The binder covers a mostly helical surface of a DUF2202 domain-containing protein from Gammaproteobacteria. Nonpolar side chains lie among several glutamates there, with a loop near the start of the chain alongside.

Target sequence: MVILSLIFFSASTQVYAEPKNTKGNNSERNTSIANELSQDEIDSLLFMREEEKMARDVYLTQYESWNDSVFDNIATSEQEHMDAIKPLLDTYNLPDPVIDEIGAFANSELEELYNKLVEDGEASA

Starting minibinder, 84 residues: MSELEESKERVLDYLSIVYNTADEKDQESIEEIMDAVEDNDFEEGLELIKEFKKRSSMTLGVPVTLLYIMHDNYPNYKIAEVLQ

Modelled complex:
């Protein structure tokens, strides 16, 4: 069993050392609720980043299996969804959990779901 | 908490974050989407996301967890159509 540290981003390895906002900003009340994320929001954002990658990877895998351009077109849309989440990670100085390999995930639940959806898609085609 | 409720919380958390970054018109649309998700009207939520994508320059990621929940009632080809 391999333990990945990605799930504990905010707890152990993640550093919120983003001091760029201390100059030129009003630091005595610079942190309105809108500018900081709760731990649950952080966890959700990191999960969603990988979840969009999972969707992309599923459709890319189905494109390989069926050679139907509709799957490639949808995978392109999922890439846009992934790309939409990335600036939020950057804005809040969060490490990107994405592994640049189709079917590889830091979150094991998403890896299992990817495998299930790929298996189901090949069976139903 | 069930897998469905966890998925809803993640979707709602994401939409709340995006809401805070959106302009007033997009905020109204995002709020409608959040209301549908809150009420378990996932088919309506997905349709609202589809309409939002057509009229807003803001890209709103479609949470795969929400789509997976709908998958039990919709085959993969319908999920793919919504994502386009």
């Amino acid at each position: 069993m391999v333990i990945l540290s990605l799930i504990f981003f905010s707890a152990s390895t993640q550093v919120y050392a983003e001091p760029k906002n201390t100059k030129g900003n009003n630091s005595e009340r610079n942190t309105s609720i809108a500018n900081e994320l709760s731990q649950d929001e952080i966890d959700s954002l990191l999960f969603m980043r990988e979840e969009e990658k999972m969707a992309r990877d599923v459709y890319l895998t189905q494109y390989e299996s069926w050679n139907d351009s509709v799957f490639d077109n949808i995978a392109t849309s999922e890439q846009e969804h992934m790309d939409a989440i990335k600036p939020l990670l950057d804005t809040y100085n969060l490490p990107d959990p994405v592994i640049d390999e189709i079917g590889a995930f830091a979150n094991s639940e998403l890896e299992e779901l990817y495998n299930k959806l790929v298996e189901d898609g090949e069976a139903s085609a | 908490m069930s897998e469905l409720e966890e998925s809803k919380e993640r979707v709602l958390d994401y939409l709340s974050i995006v809401y805070n970054t959106a302009d007033e018109k997009d905020q109204e649309s995002i709020e409608e989407i959040m209301d549908a998700v809150e009420d378990n009207d996932f088919e309506e939520g997905l349709e609202l996301i589809k309409e939002f994508k057509k009229r807003s320059s803001m890209t709103l990621g479609v949470p795969v967890t929400l789509l997976y929940i709908m998958h039990d009632n919709y085959p993969n080809y319908k999920i793919a159509e919504v994502l386009q």

All structures here are computed, as is every gain or loss in binding, and none has been checked by experiment. Each round makes its replacements in the running best binder, and they carry forward only if the variant takes its place.

Round 1. What does I17L/Y68F/L83R do? Binder Ile17 rests on target Leu37, Glu41, Leu45 and Leu88, binder Leu83 meets target Ile74 and Glu78, and binder Tyr68 has no steady partner.

Prediction: The modelled interaction gets weaker, and the binder cannot be placed reliably. A reshaped side chain at 17 or a charge beside target Ile74 could be responsible.

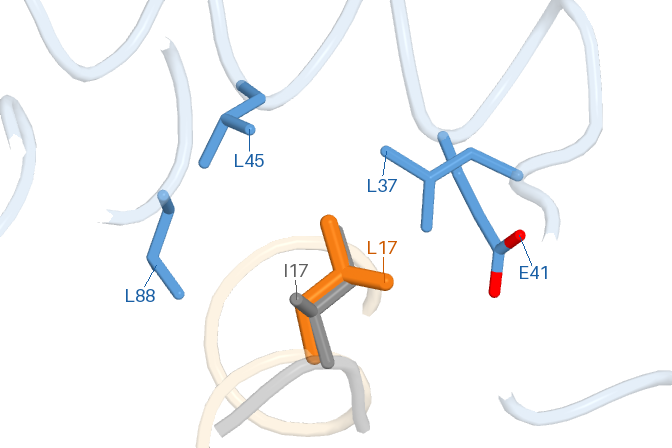
I17L overlaid on the earlier pose, with the old side chain gray, the new one orange and target Leu37, Glu41, Leu45 and Leu88 blue. The close-ups each come from a single predicted structure, whose polar contacts are dashed; a bond that most other predictions lack is treated as absent in the text.

Round 2. How does E9K/T65S/V82L fare? In the binder, Glu9 grazes target Ser44, Thr65 hydrogen-bonds to target Glu51, and Val82 makes no lasting contact.

Prediction: The set is predicted to be neutral and is not kept. Ser65 only brushes Glu51, while a shifted pose lets the backbones of binder Val62 and Val64 hydrogen-bond to target His81 and Glu52, respectively. Loss and gains may cancel.

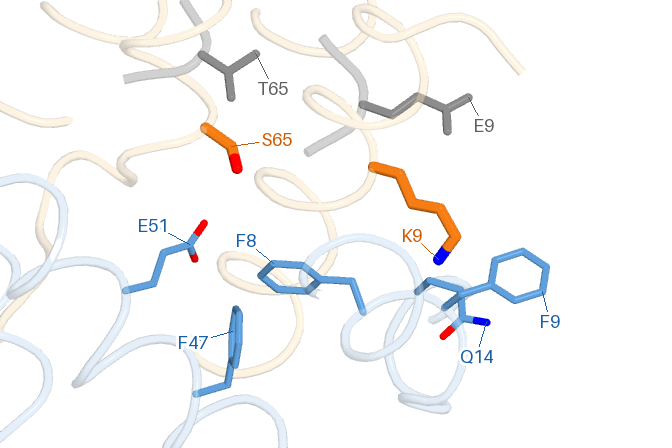
E9K and T65S with target Phe8, Phe9, Gln14, Phe47 and Glu51.

Round 3. What follows from Y14I/A80G? Tyr14, on the binder's first helix, lies against target Leu45, Met48 and Leu88, and binder Ala80 against target Ile74.

Prediction: Predicted binding is greatly reduced, with no dependable pose. Both replacements shrink contacting side chains, and glycine may also loosen the fifth helix.

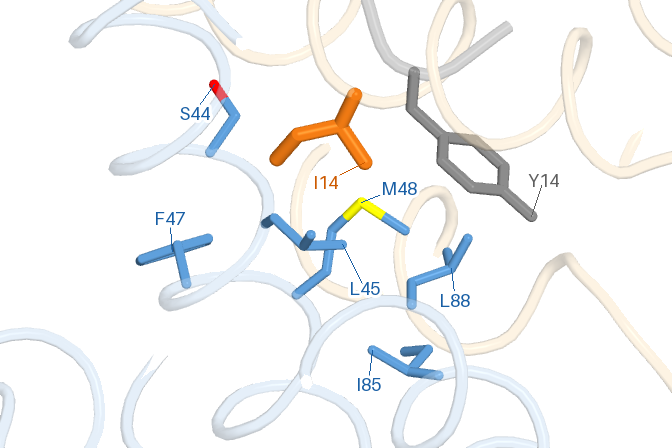
Y14I among target Leu45, Met48, Ile85 and Leu88.

Round 4. Neither Glu6 on the binder's first helix nor Tyr68 on its fourth touches the target steadily. What happens with E6R/Y68R?

Prediction: The modelled interaction gets much stronger, and this variant becomes the running best. In a different pose, Arg68 lies against target Phe8 and forms a salt bridge with target Glu51, while Arg6 has no steady partner. The contacts point to Arg68, though both replacements add positive charge that may suit this acidic surface.

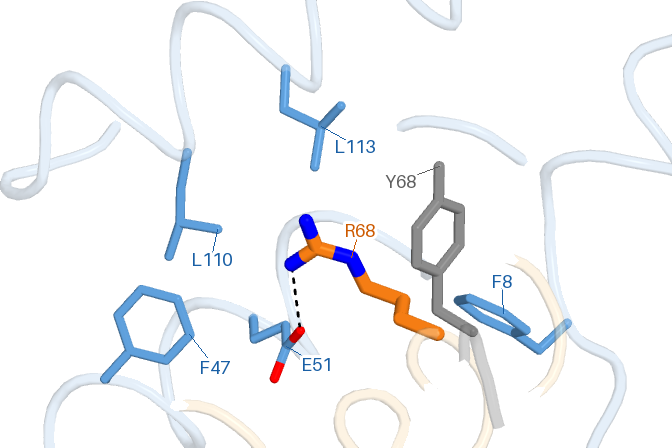
Y68R near target Phe8, Phe47 and Glu51, with the old binder laid onto the new pose.

Round 5. What comes of Y14F/R68V/I79L? Binder Tyr14 now touches target Met48 and Leu88 and hydrogen-bonds to His81. Binder Arg68 pairs with target Glu51 and, like binder Ile79, touches target Phe8.

Prediction: This is predicted to weaken binding sharply, leaving the placement uncertain. Phenylalanine lacks the hydroxyl and valine the charge, so lost polar contacts are a plausible cause.

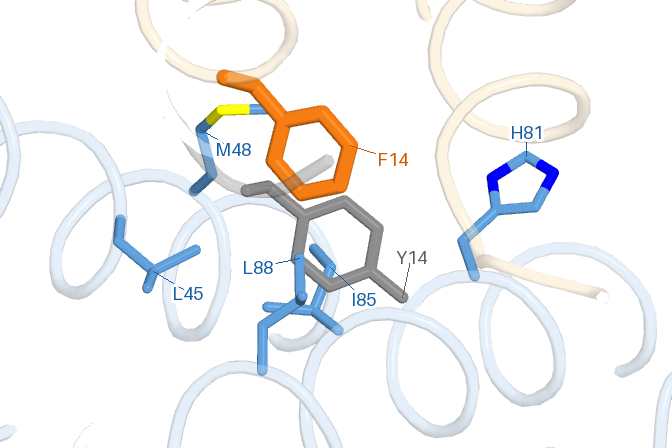
Y14F with target Met48, His81 and Leu88.

Round 6. What is the effect of E9D/R10A/I33Q? In the binder, Glu9 sits near the like charge of target Asp40, Arg10 lies along target Ser44, Phe47 and Met48, and Ile33 has no stable contact.

Prediction: The combination is predicted to be strongly deleterious, and no trustworthy pose emerges. Alanine probably cannot cover the surface that arginine's long side chain does, although Gln33 might also disturb the binder's fold.

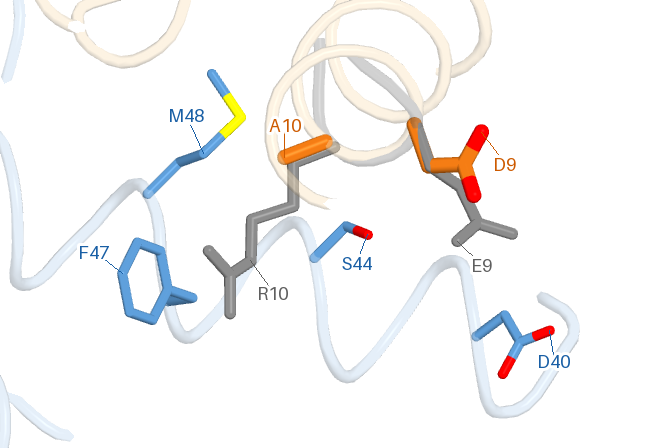
R10A and E9D overlaid on the earlier pose, with target Asp40, Ser44, Phe47 and Met48.

Round 7. How does D13N/V62I/L67Q compare? Binder Asp13 touches target Glu41 and hydrogen-bonds to Ser44, binder Val62 skims target Glu52 and His81 from a loop, and binder Leu67 rests on target Phe8.

Prediction: Predicted binding is improved, and all three replacements carry forward. In the shifted pose, Asn13 keeps the old contacts, the Ile62 backbone hydrogen-bonds to His81, and Gln67 adds a hydrogen bond to target Glu78 while retaining Phe8. These bonds may help, as may removing a negative charge beside Glu41.

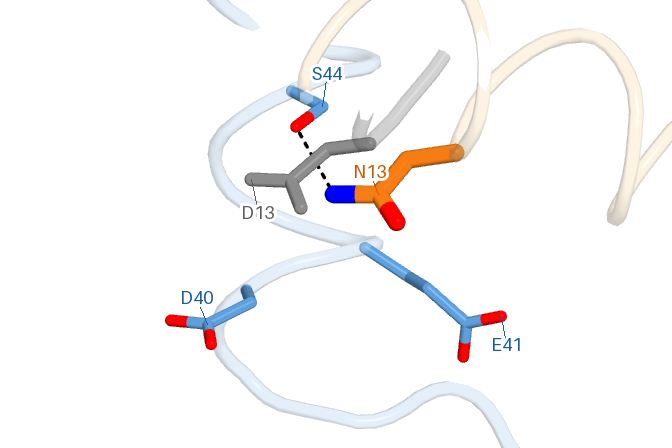
D13N beside target Asp40, Glu41 and Ser44.

Round 8. What about E38L/V64L/A80I? Binder Val64 sits against target Glu51, Glu52 and Ala55, its backbone bonded to Glu52. Binder Ala80 grazes target Ile74, and binder Glu38 lacks a steady partner.

Prediction: The modelled interaction gets much weaker. Leu64 moves to target Glu78, Ile80 makes no lasting contact, and binder Pro63 leaves target Met48. Leucine may be too long for valine's niche, displacing the neighboring loop.

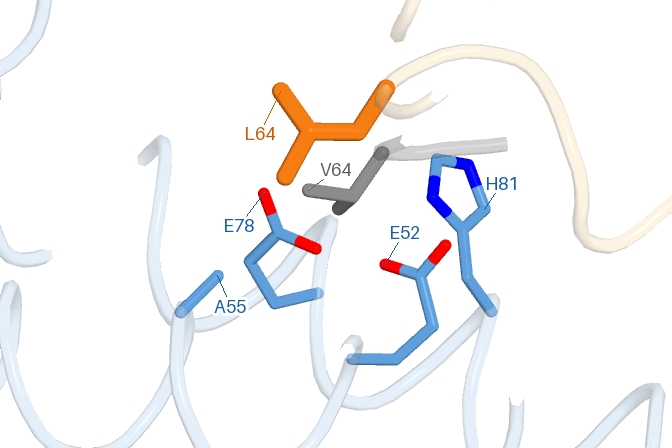
V64L with target Glu52, Ala55, Glu78 and His81, the old binder laid onto the new pose.

Round 9. Binder Tyr14 meets target Met48 and Leu88, binder Thr59 meets target Ala84, and binder Phe42 has no regular contact. What does Y14L/F42I/T59S do?

Prediction: It is predicted to weaken binding. Ser59 retains Ala84, but Leu14 keeps only Met48, and binder Gln67 slips off target Phe8. Leucine seems to lack the ring's reach.

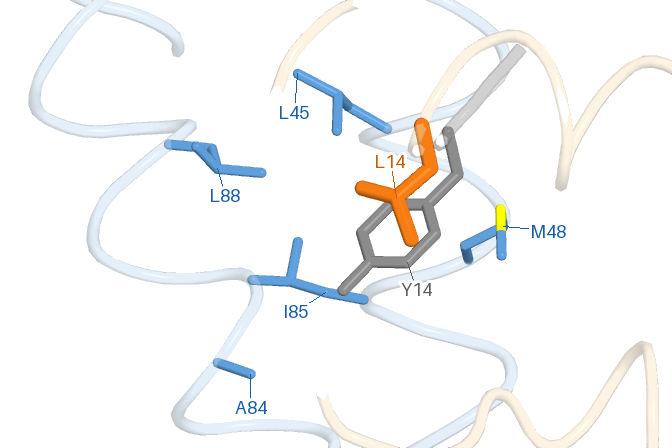
Y14L with target Leu45, Met48, Ala84 and Leu88.

Round 10. How does T59K/Q67F fare? Binder Thr59 rests on target Ala84, while binder Gln67 touches target Phe8 and hydrogen-bonds to Glu78.

Prediction: Predicted binding is reduced. The binder shifts, leaving Lys59 and Phe67 in only glancing contact with Ala84 and Phe8, respectively. Phenylalanine cannot supply glutamine's hydrogen bond, which may explain part of the loss.

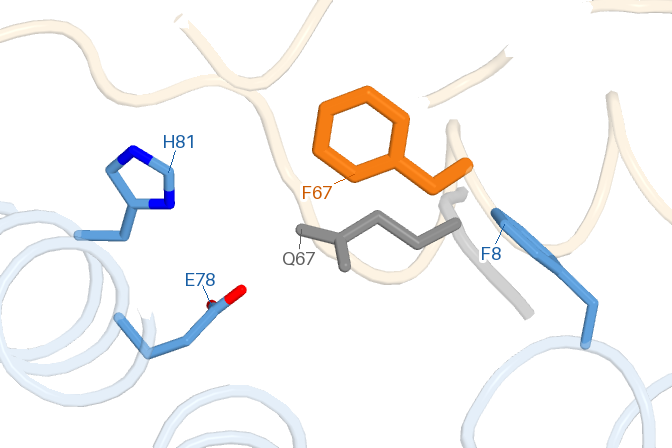
Q67F near target Phe8, Glu78 and His81.

Round 11. What follows from E3Q/D39S/T65S? Binder Thr65 hydrogen-bonds to target Glu51 through both backbone and side chain, while binder Glu3 and Asp39 have no steady contacts.

Prediction: The set is predicted to be beneficial and joins the running best. Ser65 keeps both bonds, and Gln3 brushes target Glu109. Binder Arg10 gains a salt bridge to Glu51, and binder Gln84 settles on target Val70 and Ile74. Removing two acidic side chains may ease repulsion, though no replacement can be credited alone.

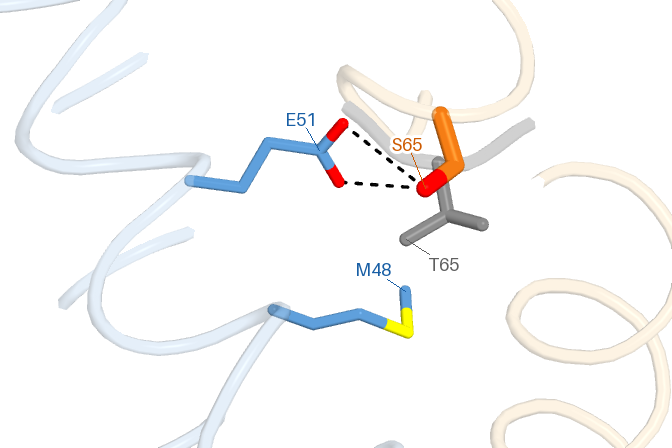
T65S beside target Met48 and Glu51.

Round 12. What happens with R10K/L83I? Binder Arg10 covers target Ser44, Phe47 and Met48 and pairs with Glu51. Binder Leu83 touches target Ile74, its backbone bonded to target Ser77.

Prediction: Predicted binding is greatly reduced. Lys10 keeps the packing but loses the salt bridge. Ile83 touches Ile74 and Ser77 without the hydrogen bond, and binder Gln84 loses its packing. Arginine's broad charged tip and leucine's shape may each matter.

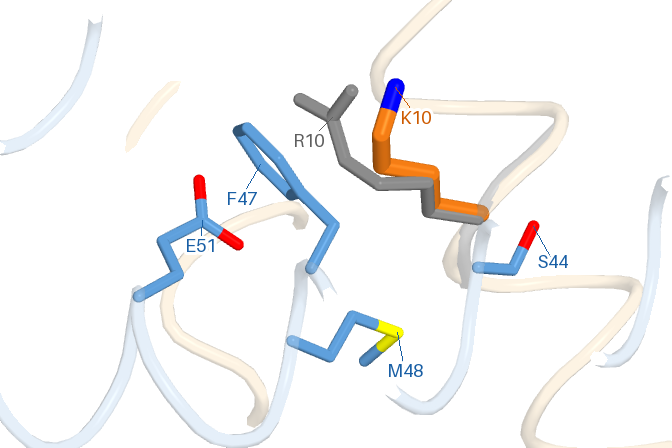
R10K with target Ser44, Phe47, Met48 and Glu51.

Round 13. How does Y14W/L83E compare? Binder Tyr14 touches target Met48, His81 and Leu88, hydrogen-bonding to the histidine, and binder Leu83 engages target Ile74 and Ser77.

Prediction: The modelled interaction gets weaker. Trp14 holds only Met48, Glu83 moves to target Phe9, and binder Arg10 and Gln67 lose their links to target glutamates. The larger ring may fit poorly, and a carboxylate probably does not suit Ile74.

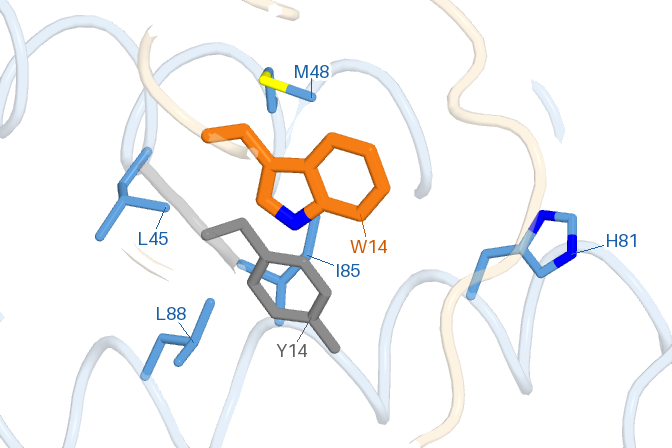
Y14W among target Leu45, Met48, His81 and Leu88.

Round 14. What comes of Y14M/Q67K/R68I? Binder Tyr14 spans target Met48, His81 and Leu88, while binder Gln67 and Arg68 link to target Glu78 and Glu51, respectively.

Prediction: These replacements are predicted to be highly deleterious. Met14 retains only Met48, Lys67 finds no steady partner, and Ile68 merely skims target Phe9 and Glu51. Binder Arg10 also loses its salt bridge, so the cost probably reflects several polar links failing together.

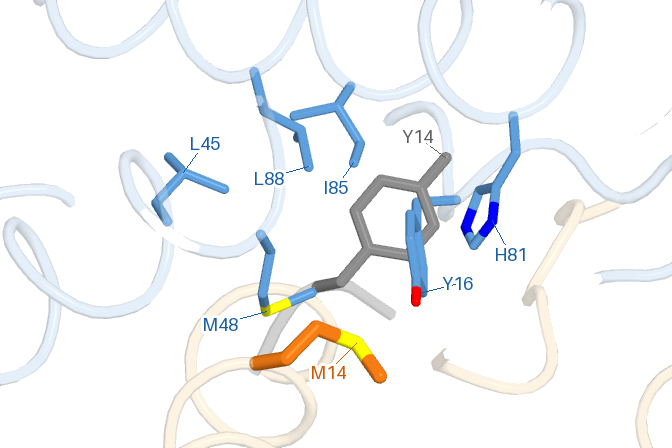
Y14M with target Tyr16, Met48, His81 and Leu88.

Round 15. What does I17D/Q67L/H71L do? Binder Ile17 nestles among target Leu37, Glu41, Leu45, Leu88 and Tyr92, and binder Gln67 bonds to target Glu78. Binder His71 touches target Ile7 and Phe8, hydrogen-bonding to the latter's backbone.

Prediction: The modelled interaction gets far weaker, with no reliable placement. Aspartate would put charge into a largely oily pocket beside a glutamate, and neither leucine side chain can hydrogen-bond, so all three may contribute.

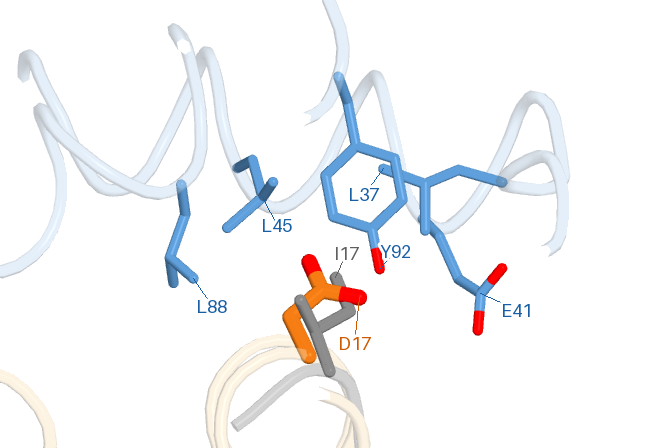
I17D overlaid on the earlier pose, with target Leu37, Glu41, Leu45, Leu88 and Tyr92.

Round 16. Leu60, in a binder loop, has no lasting contact, while binder Leu83 engages target Ile74 and Ser77. What is the effect of L60A/L83V?

Prediction: The pair is predicted to weaken binding substantially. Val83 only grazes target Val70, and Ala60 lightly touches target Glu52, His81 and Ala84. Binder Tyr14 trades His81 for target Leu45 and Ile85, and binder Arg10 loses its salt bridge. The smaller side chains may let the binder slide out of register.

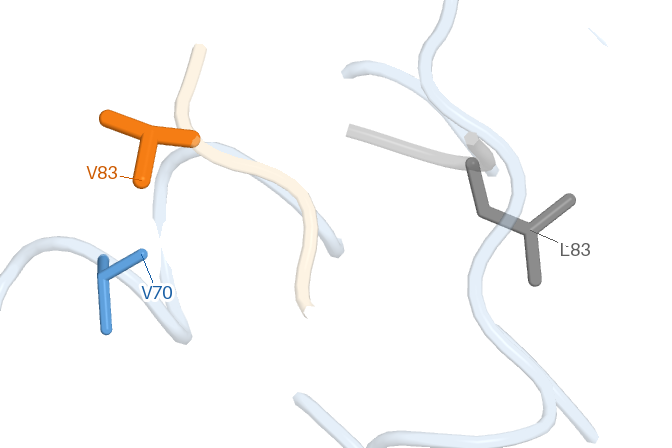
L83V near target Val70, with the old binder laid onto the new pose.

Round 17. What about L12Y/M34V/R68I? Of binder Leu12, Met34 and Arg68, only the arginine holds the target steadily, through its salt bridge to Glu51.

Prediction: Predicted binding is sharply reduced. Ile68 lies against target Ala11, while Tyr12 and Val34 stay unengaged. Target Glu51 also loses binder Arg10's salt bridge and binder Ser65's backbone bond. This suggests Arg68 helps organize the cluster, although effects on the fold remain possible.

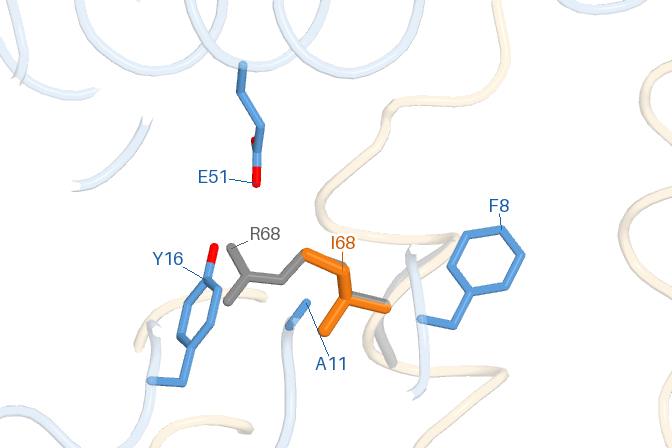
R68I with target Phe8, Ala11, Tyr16 and Glu51, the old binder laid onto the new pose.

Round 18. How does Y19L/R68W/Q84M fare? In the binder, Tyr19 has no stable contact, Arg68 pairs with target Glu51, and Gln84 rests on target Val70 and Ile74.

Prediction: The modelled interaction gets much weaker. Trp68 lies against target Phe8 and Phe9 and hydrogen-bonds to Glu51, while Met84 moves to target Asn73. The first helix gains contacts, but binder Val64 leaves target Ala55 and binder Ser65 loses its backbone bond. The additions apparently cannot make up for these losses and the missing salt bridge.

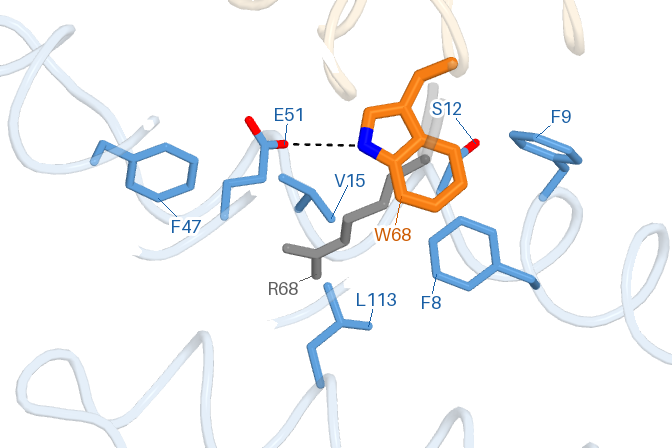
R68W among target Phe8, Phe9, Phe47 and Glu51.

The best design overall comes from round 11 and carries E3Q/E6R/D13N/D39S/V62I/T65S/L67Q/Y68R. Its predicted binding is greatly improved over the start, and its interface is modelled with confidence.

Final sequence: MSQLERSKERVLNYLSIVYNTADEKDQESIEEIMDAVESNDFEEGLELIKEFKKRSSMTLGIPVSLQRIMHDNYPNYKIAEVLQ

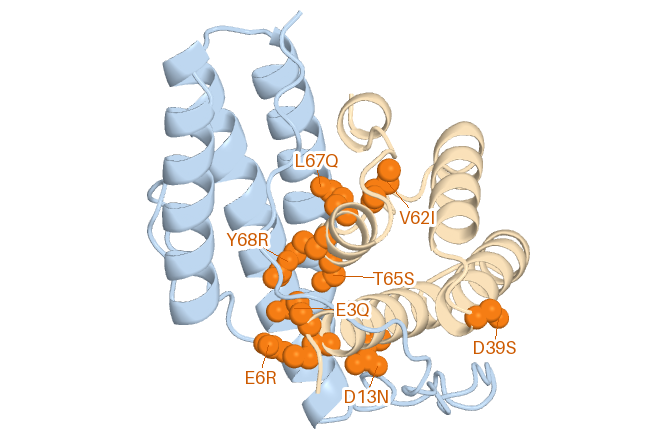
The whole final complex, with the target pale blue, the binder pale orange and side chains that differ from the start as orange spheres.

The predictions favor a binder whose first helix fits the target's nonpolar patch closely, with Ile17 among the leucines and Tyr14 spanning target Met48 and Leu88 while hydrogen-bonding to His81. Every variant lacking that tyrosine does worse, though always with other replacements present. Elsewhere on the binder, they favor a compact Val64 against target Ala55, His71 on the target's early loop, and Leu83 and Gln84 over target Ile74.

They also favor positive or neutral polar groups facing the target's acids. Binder Arg10, Ser65 and Arg68 converge on target Glu51, while binder Arg6, Asn13 and Gln67 meet target Glu109, Glu41 and Glu78, respectively. Because the replacements come in groups, each preference is an inference. The choices to avoid appear to be acidic side chains at binder positions 17 and 83, nonpolar ones at 67 and 68, and even conservative replacements, such as R10K or V64L, that alter the reach or shape of a well-seated side chain.